Mutational analysis of an antibody Fv against a TrmB family regulator

The surface covered by this antibody Fv lay on a TrmB family transcriptional regulator from Salinigranum and comprised the end of a helix, the following loop and neighboring strands. All structures and changes in binding were predicted by computation, and none was checked by experiment.

Target sequence: MTQLAAPTTQSTTVDPLPSAIDSASAKLVYLYLDTVGPTTITELSAALDMRMLGLYSVLDTLASDGLVDSEGETYFLA

Starting Fv: VH: QVQLKQSGPGLVQPGGSLSITCTVSGFSLTSDDVHWVRQSPGKGLEWLGVIWSSGSTDYNTPFTSRLSINKDNSKSQVFFKMNSLQSNDTAIYYCARSKSSPRRAFEYWGQGTLVTVSA VL: DIQMTQSPVILSVSPGERVSFSCRASQSVKYVLHWYQQRTNGSPRLLIKYAIILQSGIPSRFSGSGSGTDFTLSINSVESEDIADYYCQQSYSSTKTFGAGTKLELK

This is the structural model for those sequences.
């Protein structure tokens, strides 16, 4: 075994998405939280150009799947 | 409100055992987790283990052979026991509460229990 | 285990100054990084959770930033009650680890 340490020293900005996420909106929200970290509902709405009601619906689905958690109106990956 | 109260300080001879009771109020042991952390001059703050709301436990690898954490949900008590103490186990031992999730912070801490292992 | 490295060991500042504490992880902890204050003879007190979320009851002069491996705790105007040791702690991995701490003292 003579493989030199590969230059994969930098982490990617995004891990592969869980296969359980099957809507484009849910994938976008998950990806944003994975990349940015804790984000308020208002910040998510502004950053992703998503209406609040739809965003709450997506976040509820992700939370029920155990993929997202929250504190107050701040959301983050579980 | 949320409190964690620990049994008082201990003097332990080398090879002896340590027992600390953490009595909690303001939350339920069936909904939240209790972690144990010690603080020593040599190693600073060191996570020892957790008893989950479910009653399952996880221990930091160096302590798996000599650490036991149990609880009584109805009495709101968590029991910490460590065997085979040596001088480098001299530390302040804390219990700390987190909401149930492995990534949550330790939001509330006990007052600490000073444990001295006599040389 | 994920090693947490805090620098500097001691910060000496005057009241009203801005101060920053550095914490570096040996590998990415994403944003699962928490900050604690410990005053002399006291227990640790949670200040910041998940790198940026201010714990309820903590003064707004405290803030956190960073992600991945590099994290900063800041106090924008130091008060005498802020004299303490400050610790970072990661909960990303199953084995939780703490930094060695930074002591804040007044000149």
């Amino acid at each position: 075994m003579t493989q030199l340490a590969a230059p994969t020293t930098q982490s990617t900005t995004v891990d592969p998405l869980p296969s359980a996420i099957d809507s484009a909106s849910a994938k976008l929200v998950y990806l944003y939280l994975d990349t940015v970290g804790p984000t308020t509902i208002t910040e998510l709405s502004a950053a992703l150009d998503m209406r609040m009601l739809g965003l709450y619906s997506v976040l509820d689905t992700l939370a029920s799947d155990g993929l997202v958690d929250s504190e107050g109106e701040t959301y983050f990956l579980a | 409100q949320v409190q964690l109260k620990q049994s008082g300080p201990g003097l332990v001879q080398p090879g002896g055992s340590l027992s600390i009771t953490c009595t909690v109020s303001g939350f339920s042991l069936t909904s939240d987790d209790v972690h144990w952390v010690r603080q020593s001059p040599g190693k600073g703050l060191e996570w020892l283990g957790v008893i989950w709301s479910s009653g399952s436990t996880d221990y930091n690898t160096p302590f798996t052979s000599r650490l036991s954490i149990n609880k009584d949900n109805s009495k709101s008590q968590v029991f910490f026991k460590m065997n085979s103490l040596q001088s480098n186990d001299t530390a302040i031992y804390y219990c700390a509460r987190s909401k149930s999730s492995p990534r949550r912070a330790f939001e509330y801490w006990g007052q600490g229990t000073l444990v001295t292992v006599s040389a | 285990d994920i090693q947490m490295t805090q620098s500097p060991v001691i910060l000496s500042v005057s009241p009203g100054e801005r101060v920053s504490f550095s914490c570096r992880a040996s590998q990415s902890v994403k944003y699962v990084l928490h900050w604690y204050q410990q005053r002399t003879n006291g227990s640790p007190r949670l200040l910041i959770k998940y790198a940026i979320i201010l714990q309820s009851g903590i003064p707004s002069r405290f803030s956190g930033s960073g992600s991945g491996t590099d994290f900063t705790l800041s106090i924008n105007s130091v008060e005498s009650e802020d004299i303490a040791d400050y610790y970072c702690q990661q909960s990303y991995s199953s084995t939780k680890t703490f930094g060695a701490g930074t002591k804040l003292e007044l000149k």

Residues are numbered sequentially along each chain. Antibody residues are marked VH or VL, and unmarked residues belong to the target. Each mutant was compared with the parent, the best design up to that point.

The starting model had three salt bridges: VH Arg104 (CDR-H3) to Asp69, VL Lys30 (CDR-L1) to Asp34, and VL Lys49 (framework) to Glu71. VL Tyr31 (CDR-L1) lay against the loop residues Gly37 and Pro38. In CDR-L2, VL Tyr50 rested on Phe76, VL Ile52 on Pro38, and VL Ile53 on Pro38, Thr74 and Phe76.

(1) VH Ser101Arg with VL Tyr31Arg was computed to be unfavorable. The mutant could not be placed reliably on the target, so its contacts were unknown. VH Ser101 (CDR-H3) had made no stable contact, whereas VL Tyr31 had covered Gly37 and Pro38, an uncharged surface that may suit a ring better than a flexible cation.

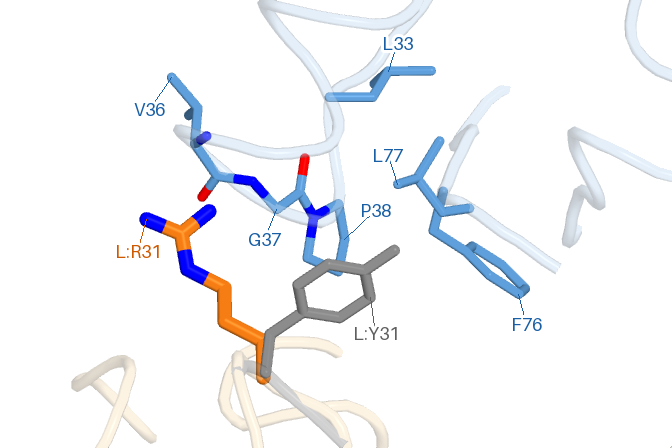
VL Tyr31Arg is overlaid on the parent's pose near Gly37 and Pro38, with the old side chain gray, the new one orange and target residues blue. Here and below, any dashes link polar atoms that lie close in one sampled model; the text counts only contacts that most of the models share.

(2) With VL Lys30Asp, Tyr31Phe, Lys49Gln and Tyr50Ser, the modelled interface deteriorated. No dependable pose emerged. The lysines that had paired with Asp34 and Glu71 were gone, one replaced by a potentially repulsive acid, and serine offered Phe76 little surface for packing.

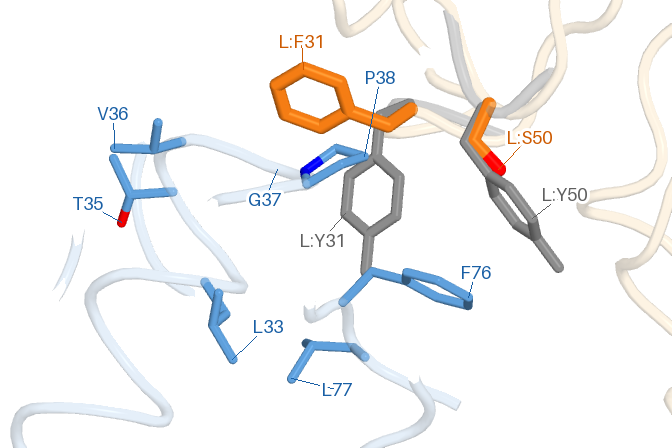
VL Tyr31Phe and Tyr50Ser are overlaid on the parent's pose near Gly37, Pro38 and Phe76.

(3) The mutant carrying VH Ser101Leu and Arg104Leu with VL Lys30Asn and Tyr31Ile was inferior by the score. Its position on the target was uncertain. Neither leucine nor asparagine could reproduce the salt bridges to Asp69 and Asp34, and branched isoleucine lacked the flat face that had covered Gly37 and Pro38.

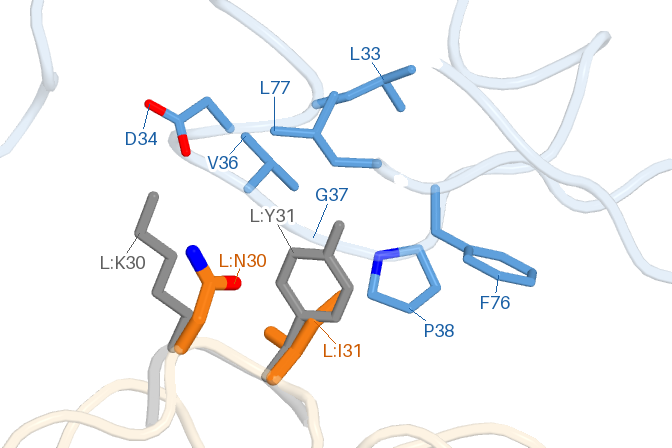
VL Tyr31Ile and Lys30Asn are overlaid on the parent's pose near Asp34, Gly37 and Pro38.

(4) VH Ser101Tyr, Arg103Lys and Arg104Lys, combined with VL Tyr50Phe, were expected to hurt. No reliable complex was obtained, although the charges and the ring that had met Phe76 were conserved. The parent's contacts did not readily explain this; arginine's geometry at Asp69 or the added bulk in CDR-H3 may have mattered.

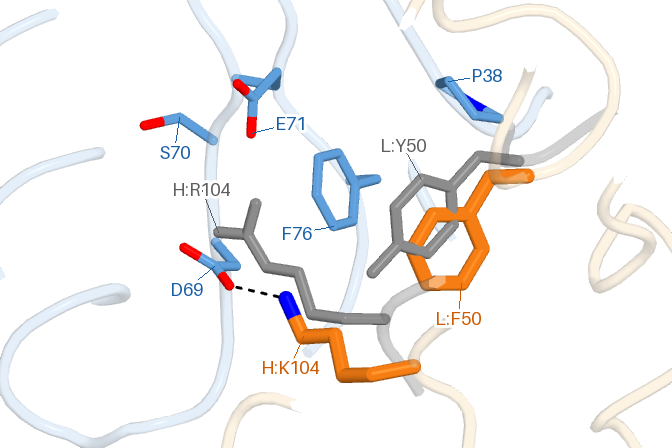
VH Arg104Lys and VL Tyr50Phe are shown with Asp69, Glu71 and Phe76.

(5) VH Trp52Gln and Ser101Gly with VL Tyr31His were computed to be favorable, and this mutant became the parent. The histidine, a smaller ring with polar nitrogens, kept the packing on Gly37 and Pro38, added Val36 and hydrogen-bonded to its backbone. Elsewhere, VH Lys99 (CDR-H3) gained a salt bridge to Asp69 and VL Tyr92 (CDR-L3) a hydrogen bond to Asp15. Neither VH 52 (CDR-H2) nor VH 101 made stable contact before or after, though indirect contributions could not be excluded.

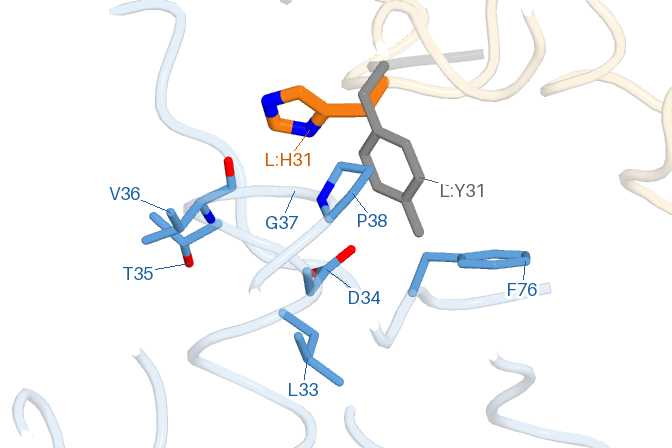
VL Tyr31His is shown with Val36, Gly37 and Pro38.

(6) On introduction of VH Arg104Met and VL Lys30Tyr, Tyr50Thr and Ile53Lys, the modelled interface deteriorated sharply. No trustworthy pose remained. The mutations removed cations that had bridged to Asp69 and, in this parent, to both Asp15 and Asp34. They also shortened the side chain on Phe76 and placed a charge where VL Ile53 had packed against Pro38, Glu71, Thr74 and Phe76.

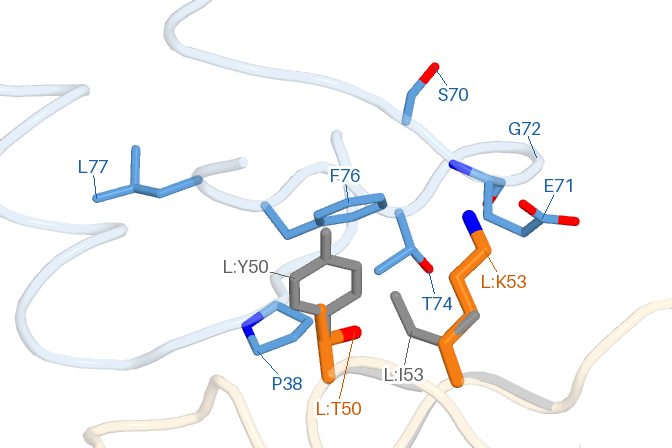
VL Ile53Lys and Tyr50Thr are overlaid on the parent's pose near Pro38, Glu71, Thr74 and Phe76.

(7) VH Arg104Trp with VL His31Val and Tyr92His was far inferior by the score. The binding mode was unresolved. Tryptophan could not form the salt bridge to Asp69, a valine side chain could not hydrogen-bond to the Val36 backbone, and histidine had less reach toward Asp15 than tyrosine.

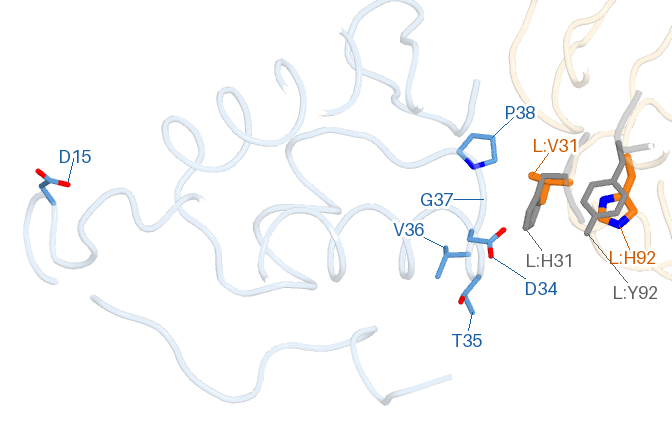
VL His31Val and Tyr92His are shown with Asp15, Val36, Gly37 and Pro38.

(8) VH Arg103Phe and Arg104Phe, together with VL Tyr50Arg and Ile52Thr, were expected to hurt considerably. The Fv found no well-defined placement. VH Arg103 had only grazed Asp15 and Ala78, but VH Arg104 had paired with Asp69, and the VL residues had packed on Phe76 and Pro38. The mutant probably mismatched both regions, presenting nonpolar rings to an acid and polar groups to nonpolar rings.

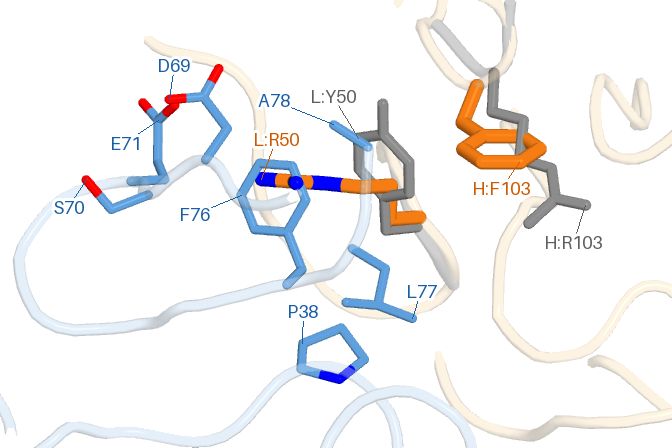
VL Tyr50Arg and VH Arg103Phe are overlaid on the parent's pose near Asp69, Phe76 and Ala78.

(9) Combining VH Arg103Trp with VL Lys30Asn and His31Leu was computed to be strongly unfavorable. The model gave no credible pose. Besides adding a bulky ring to CDR-H3, the mutant gave up the charge serving Asp15 and Asp34 and the ring bonded to the Val36 backbone, plausibly loosening the hold of CDR-L1.

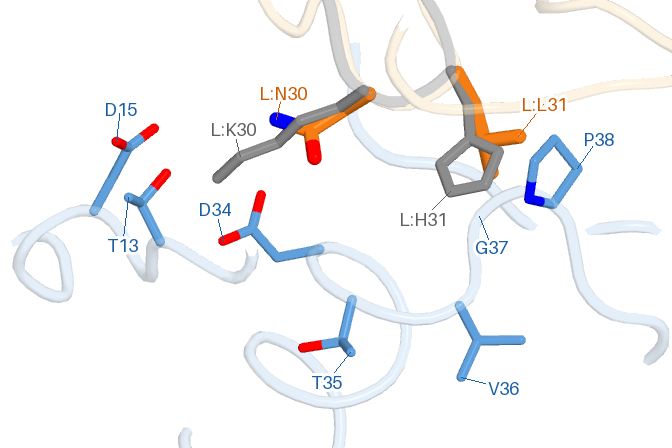
VL His31Leu and Lys30Asn are overlaid on the parent's pose near Asp15, Asp34 and Val36.

(10) VL Lys30Ser with Ile53Leu was inferior by the score. Serine hydrogen-bonded to the Asp34 backbone in place of the salt bridges to Asp15 and Asp34. Leucine retained Pro38, Thr74 and Phe76 but no longer touched Glu71, and VL Tyr92 lost its bond to Asp15. A short neutral side chain seemed a poor substitute for lysine between two acids, although its effect was not isolated.

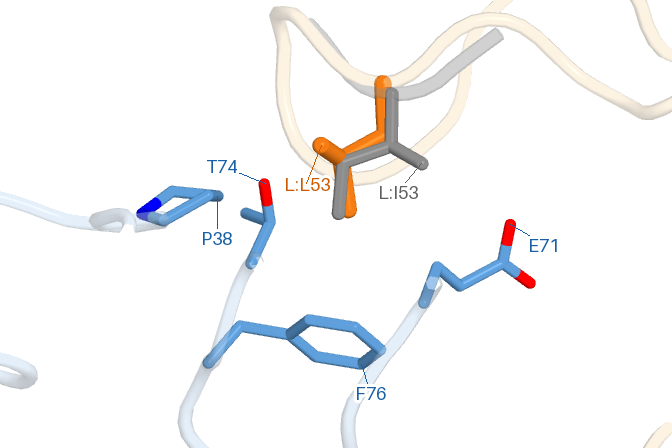
VL Ile53Leu is shown with Pro38, Glu71, Thr74 and Phe76.

(11) With VH Lys99Arg and VL Lys30Asp and Tyr92Asp, the modelled interface deteriorated greatly. The complex could not be modelled with confidence. Arginine conserved the charge that had faced Asp69, but the new aspartates replaced partners of Asp15 and Asp34, making electrostatic repulsion a likely cause.

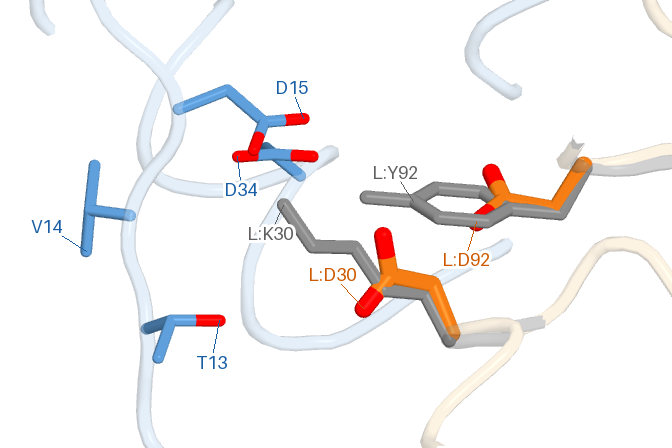
VL Lys30Asp and Tyr92Asp are overlaid on the parent's pose near Asp15 and Asp34.

(12) VH Arg104Gln with VL Tyr92Gly was far superior by the score and became the parent. Glutamine exchanged the Asp69 salt bridge for a hydrogen bond and packed on Ala78, while glycine gave up the bond to Asp15. Neighboring VH Arg103 now hydrogen-bonded to Tyr30 and the Ala78 backbone and packed on Leu77. The shorter, neutral glutamine may have let CDR-H3 settle against the target's C-terminus, though the glycine could also have contributed.

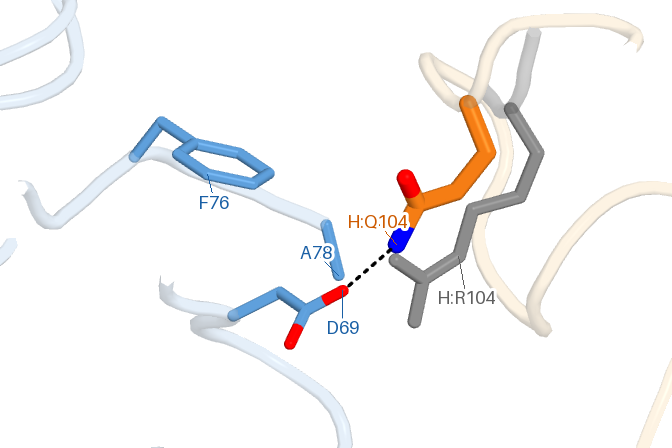
VH Arg104Gln is shown with Asp69, Phe76 and Ala78.

(13) VL His31Trp and Gln55Lys were expected to hurt substantially. Tryptophan extended the packing to Asp34 and Leu77 and moved the backbone hydrogen bond from Val36 to Asp34. VL 55 (CDR-L2) lost a marginal contact with Glu71. VH Arg103 gained a salt bridge to Asp34, but both it and VH Gln104 lost their packing on Ala78, and the glutamine's bond to Asp69 disappeared. The larger ring may have gained its contacts by displacing CDR-H3.

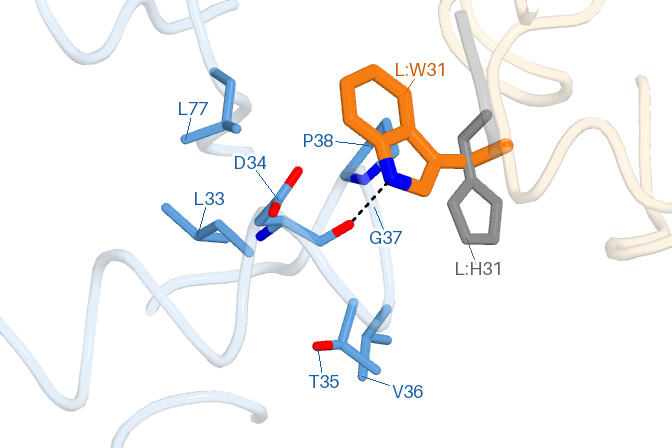
VL His31Trp is shown with Asp34, Val36, Gly37, Pro38 and Leu77.

(14) VH Gln52Lys, Ser54Asp and Gln104Arg with VL Gln55Arg were computed to be unfavorable. The two CDR-H2 positions stayed out of steady contact, and VL 55 no longer brushed Glu71. VH Arg104 restored the Asp69 salt bridge and packed on Asp69 and Ala78, but VL Tyr50 lost packing on Pro38 and a hydrogen bond to the Leu77 backbone, both present in this parent. The salt bridge apparently did not compensate.

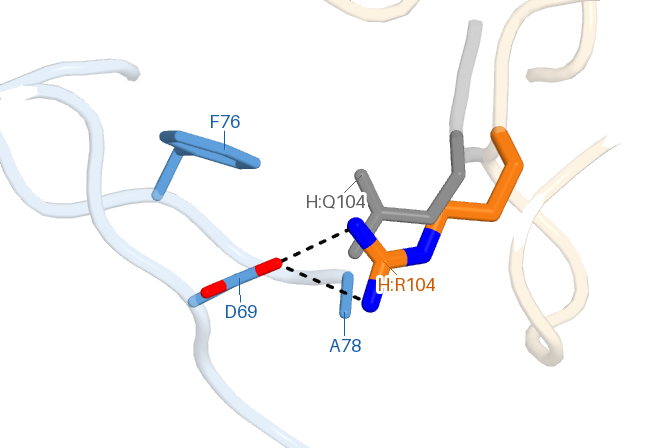
VH Gln104Arg is shown with Asp69, Phe76 and Ala78.

(15) The mutant with VH Gly101Leu and Arg103Met and VL Lys30Tyr and Tyr50Arg was markedly inferior by the score. Its orientation was undetermined. Leucine added bulk where glycine had skimmed Ala78, and methionine lacked arginine's hydrogen-bond donors for Tyr30 and the Ala78 backbone. The charge facing Asp15 and Asp34 and the ring on Pro38 and Phe76 were also removed, leaving several possible causes.

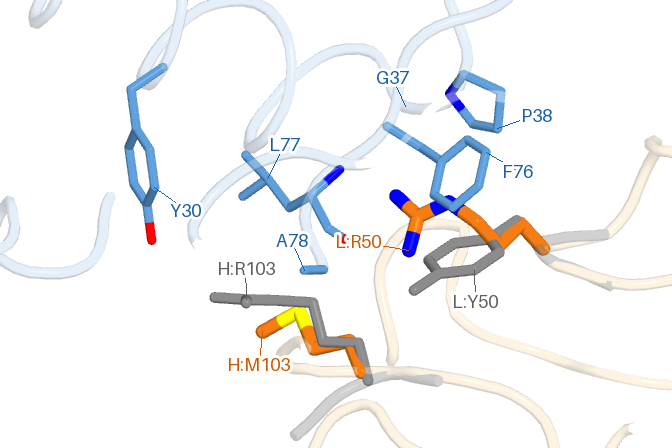
VL Tyr50Arg and VH Arg103Met are overlaid on the parent's pose near Tyr30, Pro38, Phe76 and Ala78.

(16) After VH Arg103Tyr and VL Lys49Gly, the modelled interface deteriorated severely. No convincing pose was found. A rigid tyrosine probably could not reach both Tyr30 and the Ala78 backbone as arginine had, and glycine eliminated the framework salt bridge to Glu71.

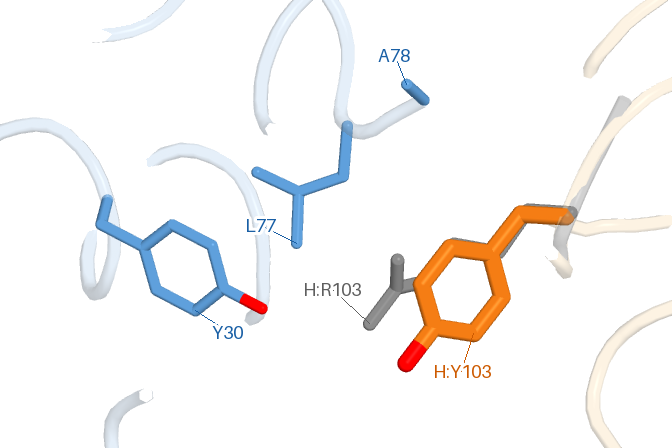
VH Arg103Tyr is overlaid on the parent's pose near Tyr30, Leu77 and Ala78.

(17) VH Asp33Asn and Glu107Asp with VL Gln55Arg and Ser91Gly were expected to help, and this mutant became the parent. None of the new residues, in CDR-H1, H3, L2 and L3 respectively, contacted the target steadily, and only VL Gln55 had touched it before, lightly at Glu71. VL Ile53 gained packing on Thr74, while VL His31 lost packing on Val36. These contacts did not explain the result, although a more positive net charge may have suited the acidic target.

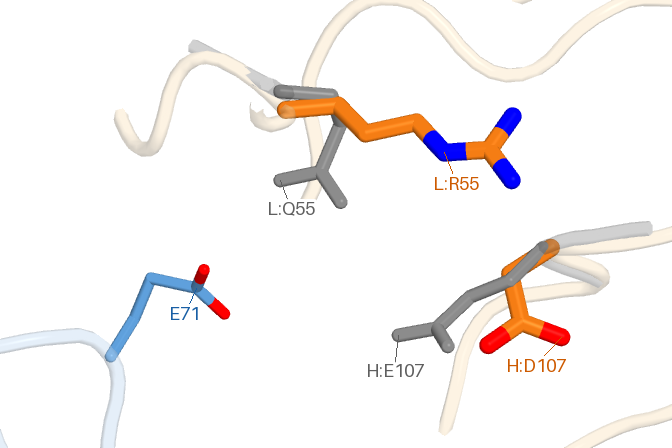
VL Gln55Arg and VH Glu107Asp are shown with Glu71.

(18) VH Arg103Phe with VL Tyr50Ala was computed to be highly unfavorable. The Fv could no longer be positioned reliably. Phenylalanine could not supply the hydrogen bonds to Tyr30 and Ala78. Alanine lacked both the ring that had packed on Pro38, Phe76 and Leu77 and the hydroxyl available to the Leu77 backbone.

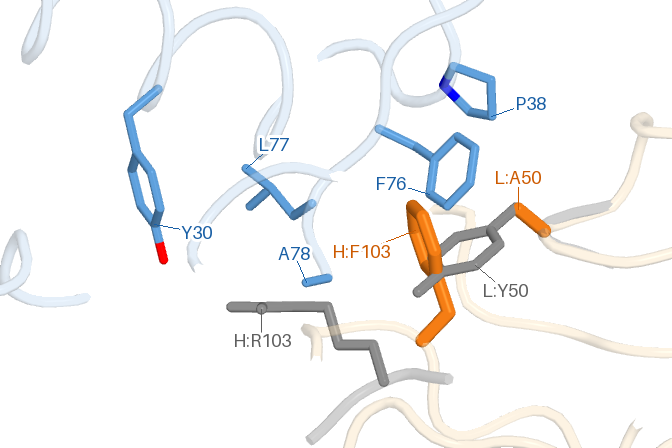
VH Arg103Phe and VL Tyr50Ala are overlaid on the parent's pose near Tyr30, Pro38, Phe76, Leu77 and Ala78.

The best design overall was mutant 17, which had a confidently predicted interface and was far superior to the start by the score. It carried VH Asp33Asn, Trp52Gln, Ser101Gly, Arg104Gln and Glu107Asp, and VL Tyr31His, Gln55Arg, Ser91Gly and Tyr92Gly.

Final Fv: VH: QVQLKQSGPGLVQPGGSLSITCTVSGFSLTSDNVHWVRQSPGKGLEWLGVIQSSGSTDYNTPFTSRLSINKDNSKSQVFFKMNSLQSNDTAIYYCARSKSGPRQAFDYWGQGTLVTVSA VL: DIQMTQSPVILSVSPGERVSFSCRASQSVKHVLHWYQQRTNGSPRLLIKYAIILRSGIPSRFSGSGSGTDFTLSINSVESEDIADYYCQQGGSSTKTFGAGTKLELK

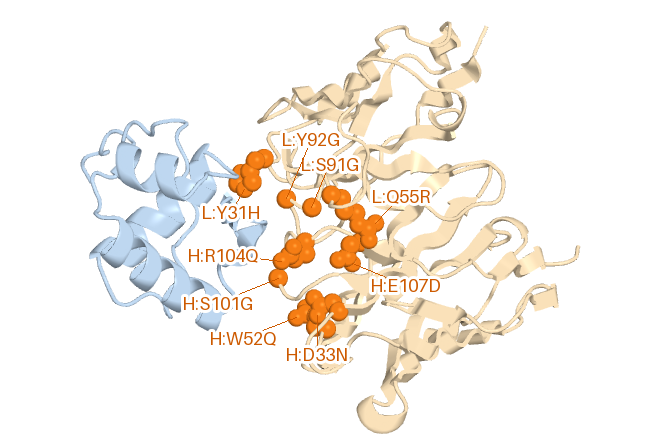
The final complex is shown with the target pale blue, the Fv pale orange and side chains that differ from the start as orange spheres.

The predictions favored a binder that covered the target's nonpolar patch and paired with the acids around it. The patch at Pro38 and Phe76 was best served by tyrosine at VL 50, which also bonded to the Leu77 backbone, with isoleucines at VL 52 and 53. A compact polar ring, histidine at VL 31, suited Asp34, Gly37 and Pro38. Lysines met the acids: VL 30 at Asp15 and Asp34, VL 49 at Glu71, and VH 99 at Asp69. In CDR-H3, arginine at VH 103 engaged Tyr30, Leu77 and Ala78, while neutral glutamine at VH 104 hydrogen-bonded to Asp69.

Because mutations always came in groups, these preferences were inferences. The predictions argued against acids facing Asp15 and Asp34, hydrophobic replacements at VH 103 or 104, aliphatic residues or tryptophan at VL 31, and any tested substitute for VL Tyr50, VL Lys30 or VL Lys49.